# Nanobody substitutions against a DNA ligase BRCT domain

The target is the BRCT domain of DNA ligase from Acidiphilium cryptum.

Target sequence: AAGGALAGKTIVFTGTLESLTRPEAKARAEALGARVTESVSKKTDFVVVGADAGSKAAKAASLGVTVLSEAEFRSLAGLPPG

Starting nanobody, numbered sequentially along the chain: QVQLQESGGGLVQPGGSLRLSCTASESIDSFALIGWYRQISGKERELVARIFTINGNIDYSDSVKGRFTITRDNTKNTVYLQMNSLKRGDTAVYYCNAKSLARGSVGEIWGQGTQVTVSS

A model of the two together, with the target as the first chain:
């Protein structure tokens, strides 16, 4: 999408993504205006969960933070569906 | 409290059509994504179709692509799943699912499901 489709959103990536590396995913999110952080908090808008996501995915669930799969993130970011 | 209500399920012969409706208690634009999953007996829920509201992208699973169409009507807070060319393998409980845009709210909402049975 043109411009900042994710502008004002704070995103955390966790686990191993299948088709993107973490740096690629971070760069794509930032290009769309997102702030990428390493810790999940109540200020986090989305947690993108890959394989073996561990404690960050559990924390997202406990805080009511929206969890996206890698495929969902790719669609939001305008990348081909997986 | 956000709610999703499905309707339109039923019994249909192979090759037939059904249209499912999912009515939300608030605007479709309040979600990051909204769509349909299904659970075939004995299997995990799987994606059928979803709309990403931020950019308008639509994902279909490979198993339904070309046969099912997801649409939305924001004036009715409703998302539709038009299912054509139904096969016995499409028999499942179909669930509406949405993920919130609102920071700090409950992130994911499910409907109660509607049964679709494809049988001669």
């Amino acid at each position: 999408a043109a411009g900042g489709a994710l502008a004002g959103k704070t995103i955390v990536f966790t686990g191993t993504l299948e088709s993107l590396t973490r740096p690629e995913a971070k760069a794509r999110a930032e290009a769309l205006g997102a702030r990428v952080t390493e810790s999940v908090s109540k200020k986090t808008d989305f947690v993108v969960v890959g394989a073996d996501a561990g404690s960050k995915a559990a924390k997202a669930a406990s805080l009511g933070v929206t969890v996206l799969s890698e495929a969902e993130f790719r669609s939001l970011a305008g990348l081909p569906p997986g | 409290q956000v709610q999703l209500q499905e309707s339109g399920g039923g019994l249909v012969q192979p090759g037939g059509s059904l249209r499912l409706s999912c009515t939300a208690s608030e605007s479709i634009d309040s979600f990051a994504l909204i769509g349909w999953y299904r659970q075939i007996s004995g299997k995990e829920r799987e994606l059928v179709a979803r709309i990403f509201t931020i950019n308008g992208n639509i994902d279909y699973s490979d198993s339904v692509k070309g046969r099912f169409t997801i649409t939305r009507d924001n004036t009715k807070n409703t998302v539709y799943l038009q299912m054509n060319s139904l096969k016995r393998g499409d028999t499942a409980v179909y669930y509406c699912n949405a993920k919130s845009l609102a920071r700090g709210s409950v992130g994911e909402i499910w409907g109660q499901g509607t049964q679709v049975t494809v049988s001669s």

All structures and changes in binding described here are computed predictions, not measurements.

## F52Q

Relative to the starting nanobody, F52Q is predicted to disfavor complex formation. In CDR2, F52 packs against E72, S75 and L76 on a target helix. The glutamine variant has no reliable pose, so its contacts are unknown, but a polar amide is probably a poor partner for the target's leucine. The starting nanobody remains the current lead.

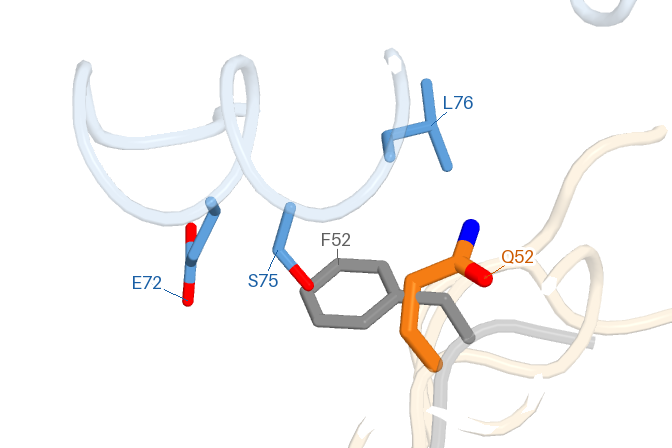
F52Q beside target E72, S75 and L76, with the old side chain in gray, the new one in orange and target residues in blue. In every panel, a dashed line is a polar contact in that particular model; some don't hold up in repeat predictions, and the text doesn't count them.

## A102S

When A102S is introduced into the current lead, predicted binding improves. A102, in CDR3, makes no consistent contact, whereas serine grazes the target's loop residues K9 and D45. The neighboring binder residue R103 also gains packing against D45. A small hydroxyl may suit these charged surroundings, or it may help settle the loop. A102S is carried forward.

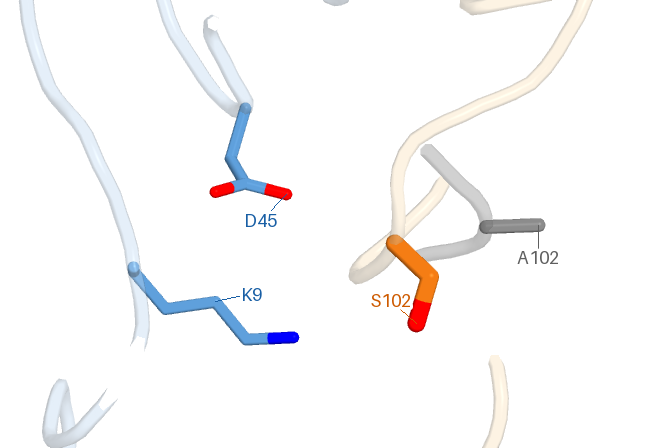
A102S with target K9 and D45.

## N57H

The prediction for N57H places it below the current lead. N57, in CDR2, hydrogen bonds to the backbone of target S75, while histidine only packs against that residue. Binder K99 also loses its packing on target E72. The ring seems unable to reproduce the amide's bonding geometry, and N57 stays.

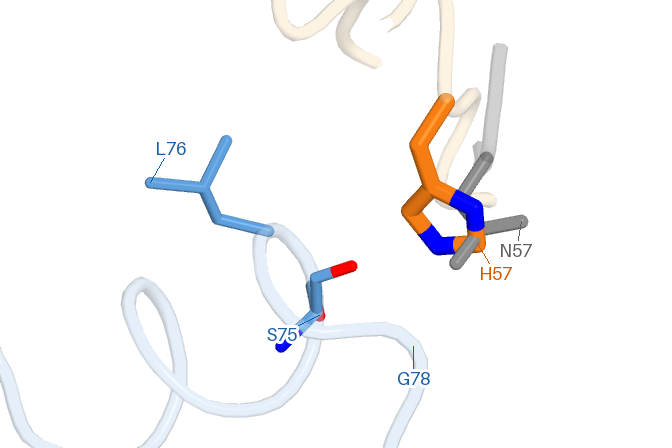
N57H with target S75, L76 and G78.

## A32F

With A32F in place, the target is predicted to be engaged far worse than by the current lead. A32, in CDR1, packs against F46 on a target strand. The variant cannot be placed with confidence, but a spot that a methyl group already reaches probably has no room for a phenyl ring. Alanine is retained.

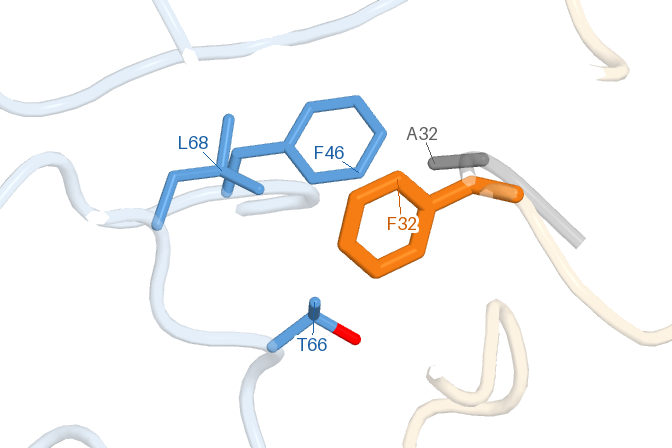
A32F with target F46, T66 and L68.

## R103M

Relative to the current lead, R103M is expected to disfavor complex formation. R103, in CDR3, lies along the target loop formed by K43, T44 and D45, hydrogen bonding to the K43 backbone and making a salt bridge with D45. No dependable pose emerges for methionine. It offers a long, flexible chain without the charge or hydrogen bond donors, which suggests that packing alone is not enough here.

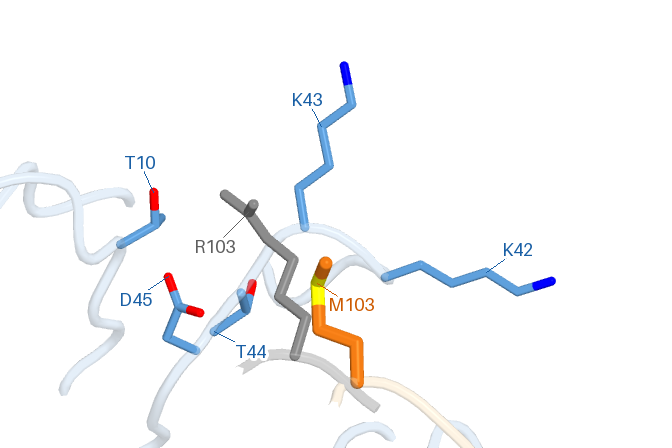
R103M with target T10, K42, K43, T44 and D45.

## R103P

When R103P is introduced into the current lead, predicted binding declines. The pose is again uncertain. Proline can supply neither the salt bridge to target D45 nor a side-chain hydrogen bond to K43, and it restricts the CDR3 backbone. Both replacements remove arginine's charged tip, the simplest explanation for their results, and R103 is kept.

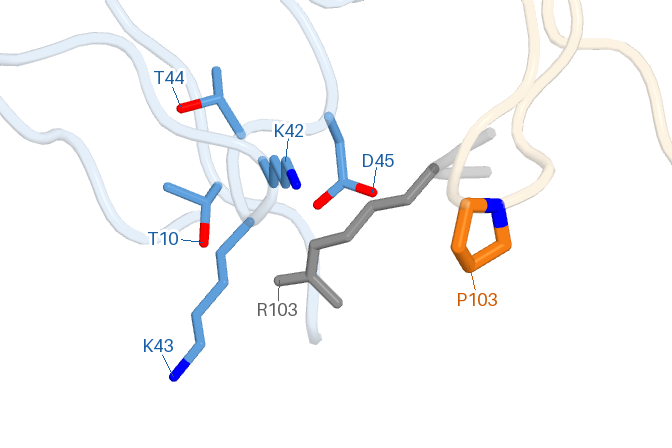
R103P, laid onto the earlier design's pose, with target T10, K42, K43, T44 and D45.

## F52Q with S102 present

The prediction for F52Q, now made in the design carrying A102S, places it far below the current lead. Once more, phenylalanine's packing on target E72, S75 and L76 gives way to an unresolved pose. The two backgrounds agree in direction, strengthening the inference that this site prefers a nonpolar side chain. F52 stays.

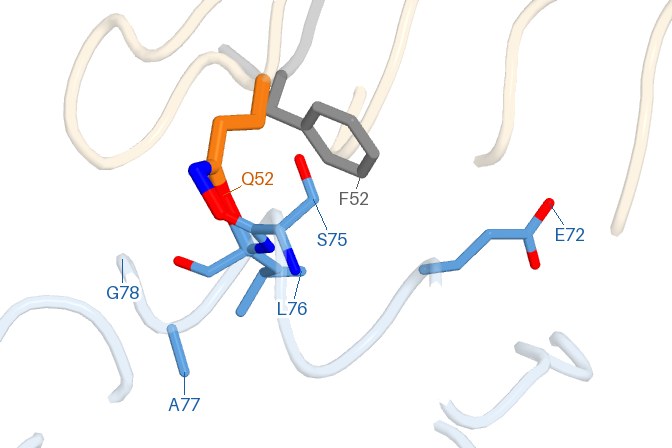
F52Q with target E72, S75, L76, A77 and G78.

## F52W

With F52W in place, the modelled engagement of the target is worse than for the current lead. Tryptophan preserves the aromatic character with which F52 meets the target helix, yet the design has no trustworthy pose. The larger ring system may simply be too bulky, and it is not adopted.

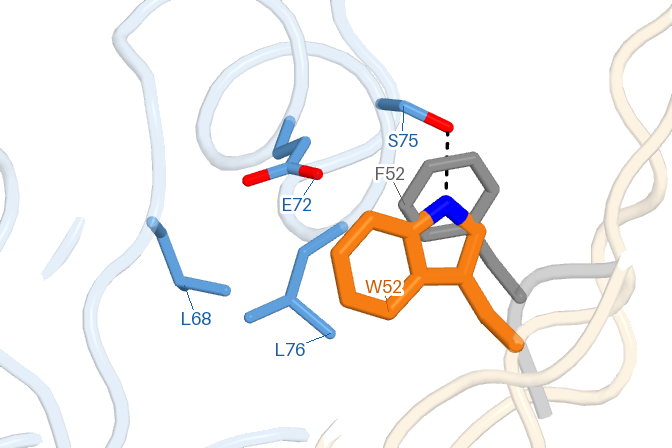
F52W with target L68, E72, S75 and L76.

## F52V

Relative to the current lead, F52V is predicted to favor complex formation. Valine keeps the packing on target S75 and L76 but gives up E72. Elsewhere, binder L101 gains contact with target L68 and L76, while binder A32 loses contact with F46.

A compact nonpolar residue may let the surfaces settle together differently. That reading also accommodates glutamine being too polar and tryptophan too large. F52V joins A102S in the current lead.

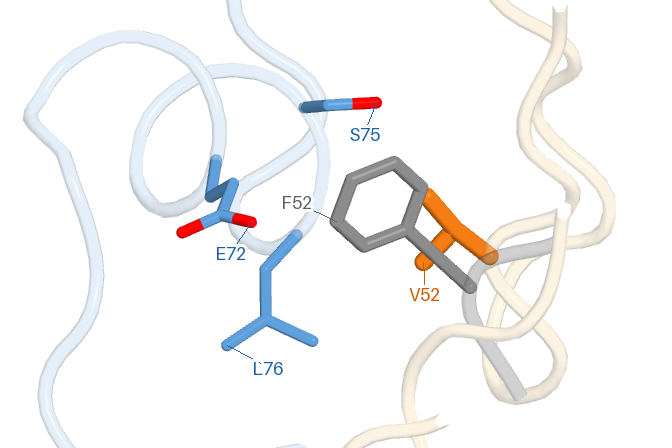
F52V with target E72, S75 and L76.

## S100T

When S100T is introduced into the current lead, predicted binding holds roughly steady. S100, in CDR3, uses its backbone to hydrogen bond with T66 on a target strand, and threonine does the same. The added methyl group makes no new contact, so the similar result is reasonable. Serine is retained.

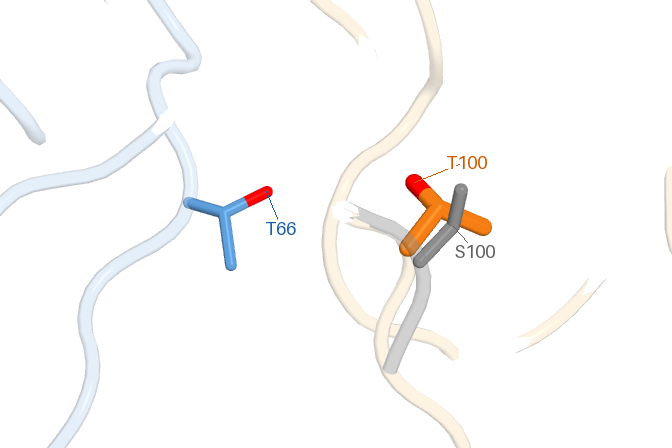
S100T with target T66.

## S102W

The prediction for S102W places it below the current lead. Like serine, tryptophan only brushes target K9 and D45, so the contacts do not explain the decline. One possibility is that a large hydrophobic ring sits poorly at this charged edge, where it finds little to pack against. S102 stays.

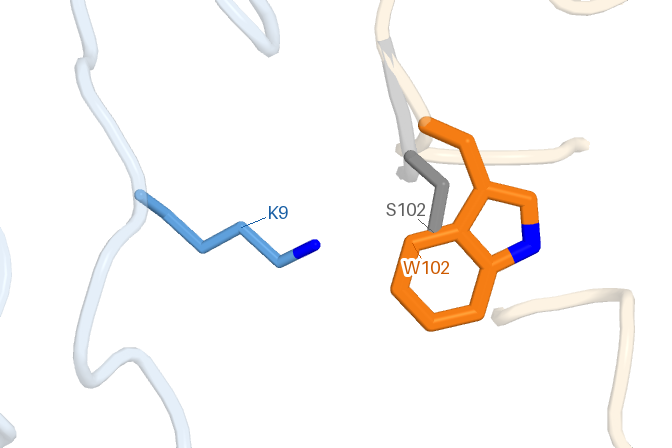
S102W with target K9.

## N57R

With N57R in place, the target is predicted to be engaged far better than by the current lead. Asparagine's hydrogen bond to the target S75 backbone is replaced by packing on S75 and a hydrogen bond to the backbone of L79, in the loop beyond the helix. Arginine's length and guanidinium tip plausibly allow both at once, where histidine manages only the packing.

Contacts shift elsewhere too. Binder A32 regains target F46, and the backbone of binder G107 bonds to target T66. Binder L101 leaves target F46, L68 and L76 for K9. The benefit may therefore involve the seating of the whole nanobody. N57R is carried forward with A102S and F52V.

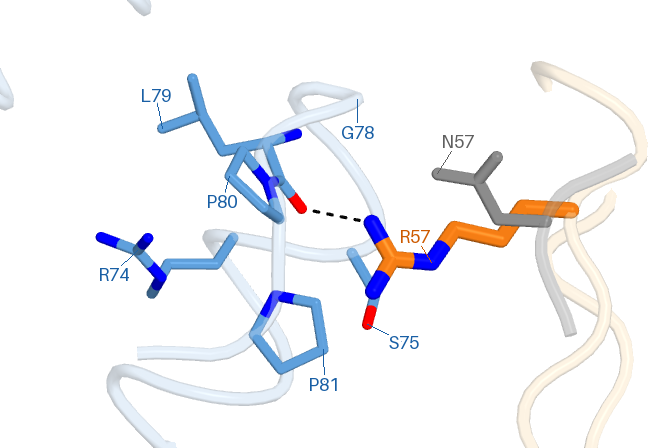
N57R with target R74, S75, G78, L79, P80 and P81.

## L33R

Relative to the current lead, L33R is predicted to strongly disfavor complex formation. L33, in CDR1, packs against target E72, and the arginine variant yields no credible pose. A positive charge near a glutamate looks attractive, but binder R50 and K99 already form salt bridges with E72. Another cation may crowd and repel them, so leucine stays.

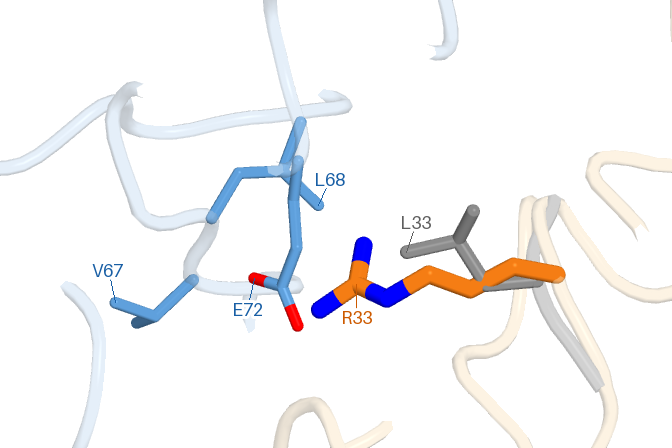
L33R, laid onto the earlier design's pose, with target V67, L68 and E72.

## G107L

When G107L is introduced into the current lead, predicted binding declines sharply. The backbone of G107, in CDR3, hydrogen bonds to the backbone of target G64 and to T66. Leucine replaces these bonds with packing on G64, V65 and T66.

Binder R50 also trades its salt bridge with target E72 for a hydrogen bond to S75, and binder R103 loses its backbone bond to target D45. Glycine probably permits a close approach that a bulky side chain prevents, and it is retained.

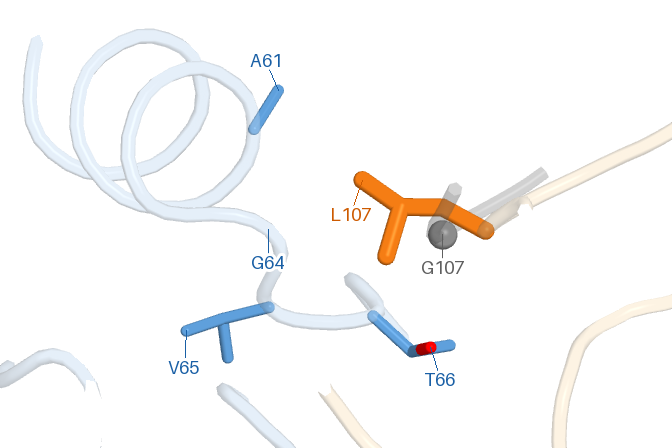
G107L with target A61, G64, V65 and T66.

## R57A

The prediction for R57A places it far below the current lead. Alanine makes no lasting contact, giving up both the packing on target S75 and the bond to the L79 backbone. The wider shifts seen with arginine also reverse: binder L101 returns from target K9 to F46, L68 and L76, binder A32 leaves F46, and binder G107 loses its bond to T66. This supports a link between R57 and the overall seating, and R57 is kept.

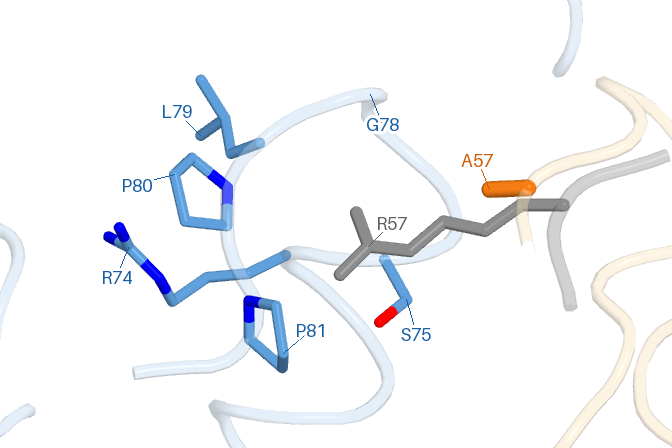
R57A with target R74, S75, G78, L79, P80 and P81.

## S100W

With S100W in place, the modelled engagement of the target is far worse than for the current lead. The backbone hydrogen bond to target T66 survives and the ring adds no contact, leaving the loss unexplained by the contacts. Bulk may strain this part of CDR3. Serine stays.

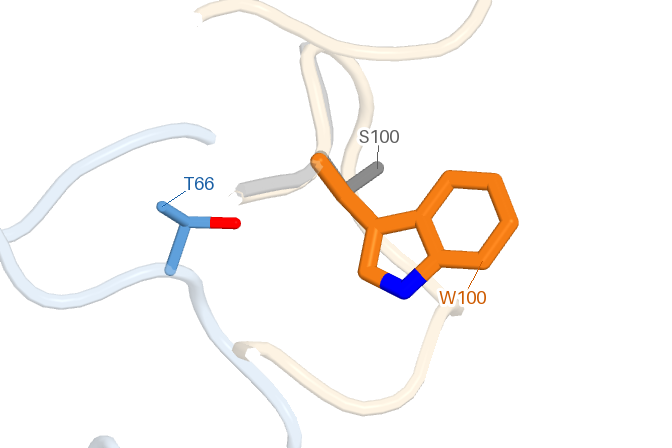
S100W with target T66.

## L101F

Relative to the current lead, L101F is expected to strongly disfavor complex formation. L101, in CDR3, packs on target K9 and hydrogen bonds to it through the binder backbone. Phenylalanine keeps the packing and also reaches target F46, but the hydrogen bond disappears. Accommodating the ring may displace the backbone at a cost that the aromatic contact cannot repay. Leucine is retained.

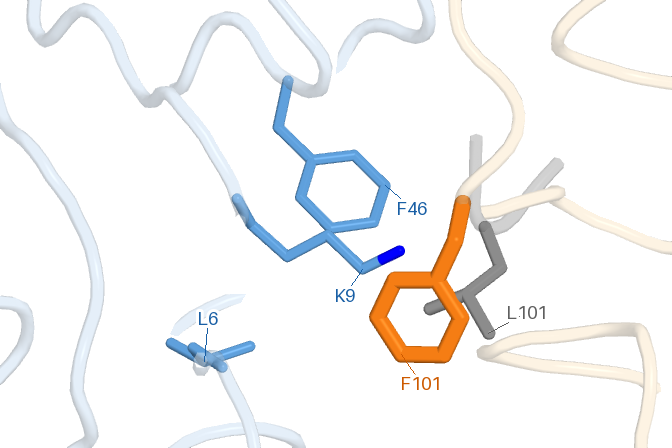
L101F with target L6, K9 and F46.

## R57K

When R57K is introduced into the current lead, predicted binding falls steeply. Lysine still packs on target S75 but makes no bond to the L79 backbone. Binder L101 moves from target K9 to F46 and L76, while the contacts of binder A32 with F46 and binder G107 with T66 are lost.

Because lysine preserves the positive charge, arginine's advantage probably comes from its reach and hydrogen bonding geometry. R57 stays.

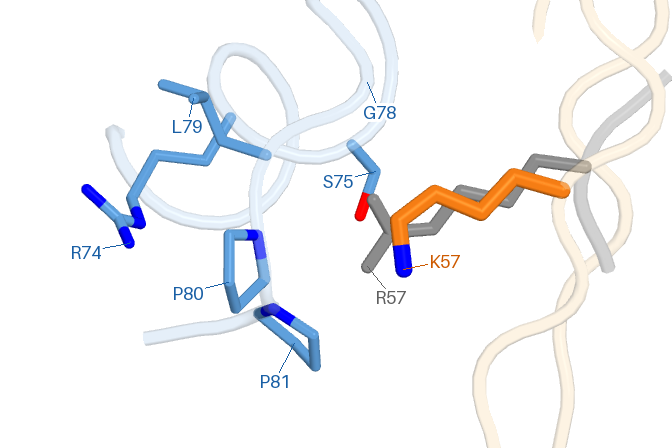
R57K with target R74, S75, G78, L79, P80 and P81.

## S100T with R57 present

The prediction for S100T, now made in the design carrying N57R, places it far below the current lead. Threonine keeps the backbone bond to target T66, but binder G107 loses its own bond to that residue. Binder A32 leaves target F46, and binder L101 shifts from target K9 to F46 and L76.

The same substitution was about neutral with N57. The arrangement that accompanies R57 may leave less room for a branched side chain, so tolerance in one background need not carry over to another. S100 is retained.

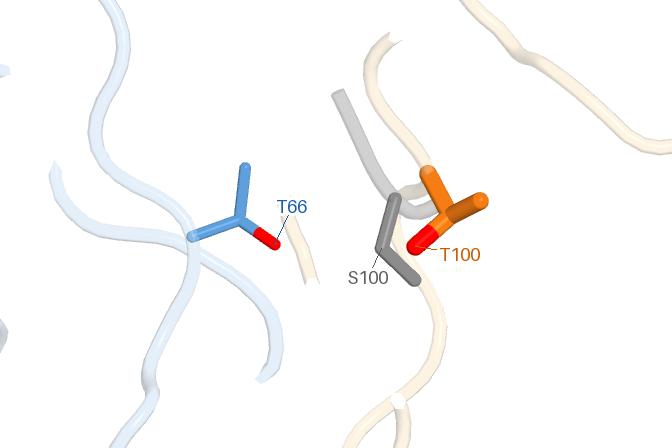
S100T with target T66.

## The resulting nanobody

The best design overall is F52V+N57R+A102S. It is predicted to bind far better than the starting nanobody, and its interface is modelled with confidence.

Final sequence: QVQLQESGGGLVQPGGSLRLSCTASESIDSFALIGWYRQISGKERELVARIVTINGRIDYSDSVKGRFTITRDNTKNTVYLQMNSLKRGDTAVYYCNAKSLSRGSVGEIWGQGTQVTVSS

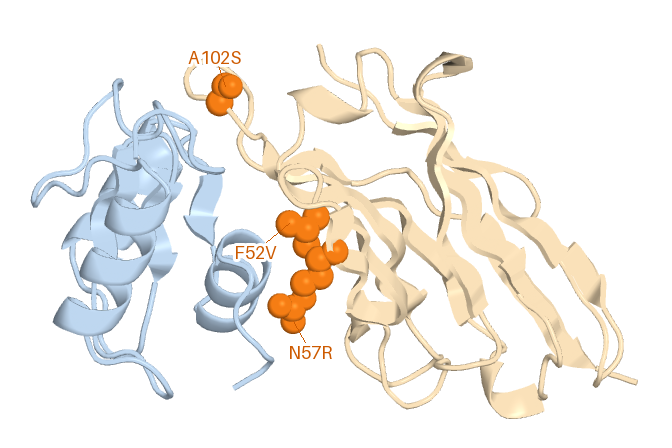
The whole final complex, with the target in pale blue, the binder in pale orange and side chains that differ from the start as orange spheres.

## What this target wants from a binder

At the target helix bearing E72, S75 and L76, the predictions favor compact nonpolar packing from binder V52 and L33. Binder position 57 does best with arginine, which reaches the target's L79 backbone. Around these, binder R50 and K99 pair with target E72, I54 packs on A5, L6 and L76, and N55 and D59 hydrogen bond to the helix. Those five positions are never varied, so their roles rest on the modelled structure alone.

Along the target's strands and loops, the predictions favor small binder residues and preserved backbone hydrogen bonds: A32 against target F46, S100 and G107 against target T66, and L101 against target K9. Target D45 is best met by arginine at binder position 103, with serine beside it at 102.

The predictions disfavor larger aromatic residues at binder positions 32, 52, 100, 101 and 102, glutamine at 52, arginine at 33, leucine at 107, and loss of arginine at 57 or 103. Once R57 is present, even the conservative changes R57K and S100T carry a large predicted cost.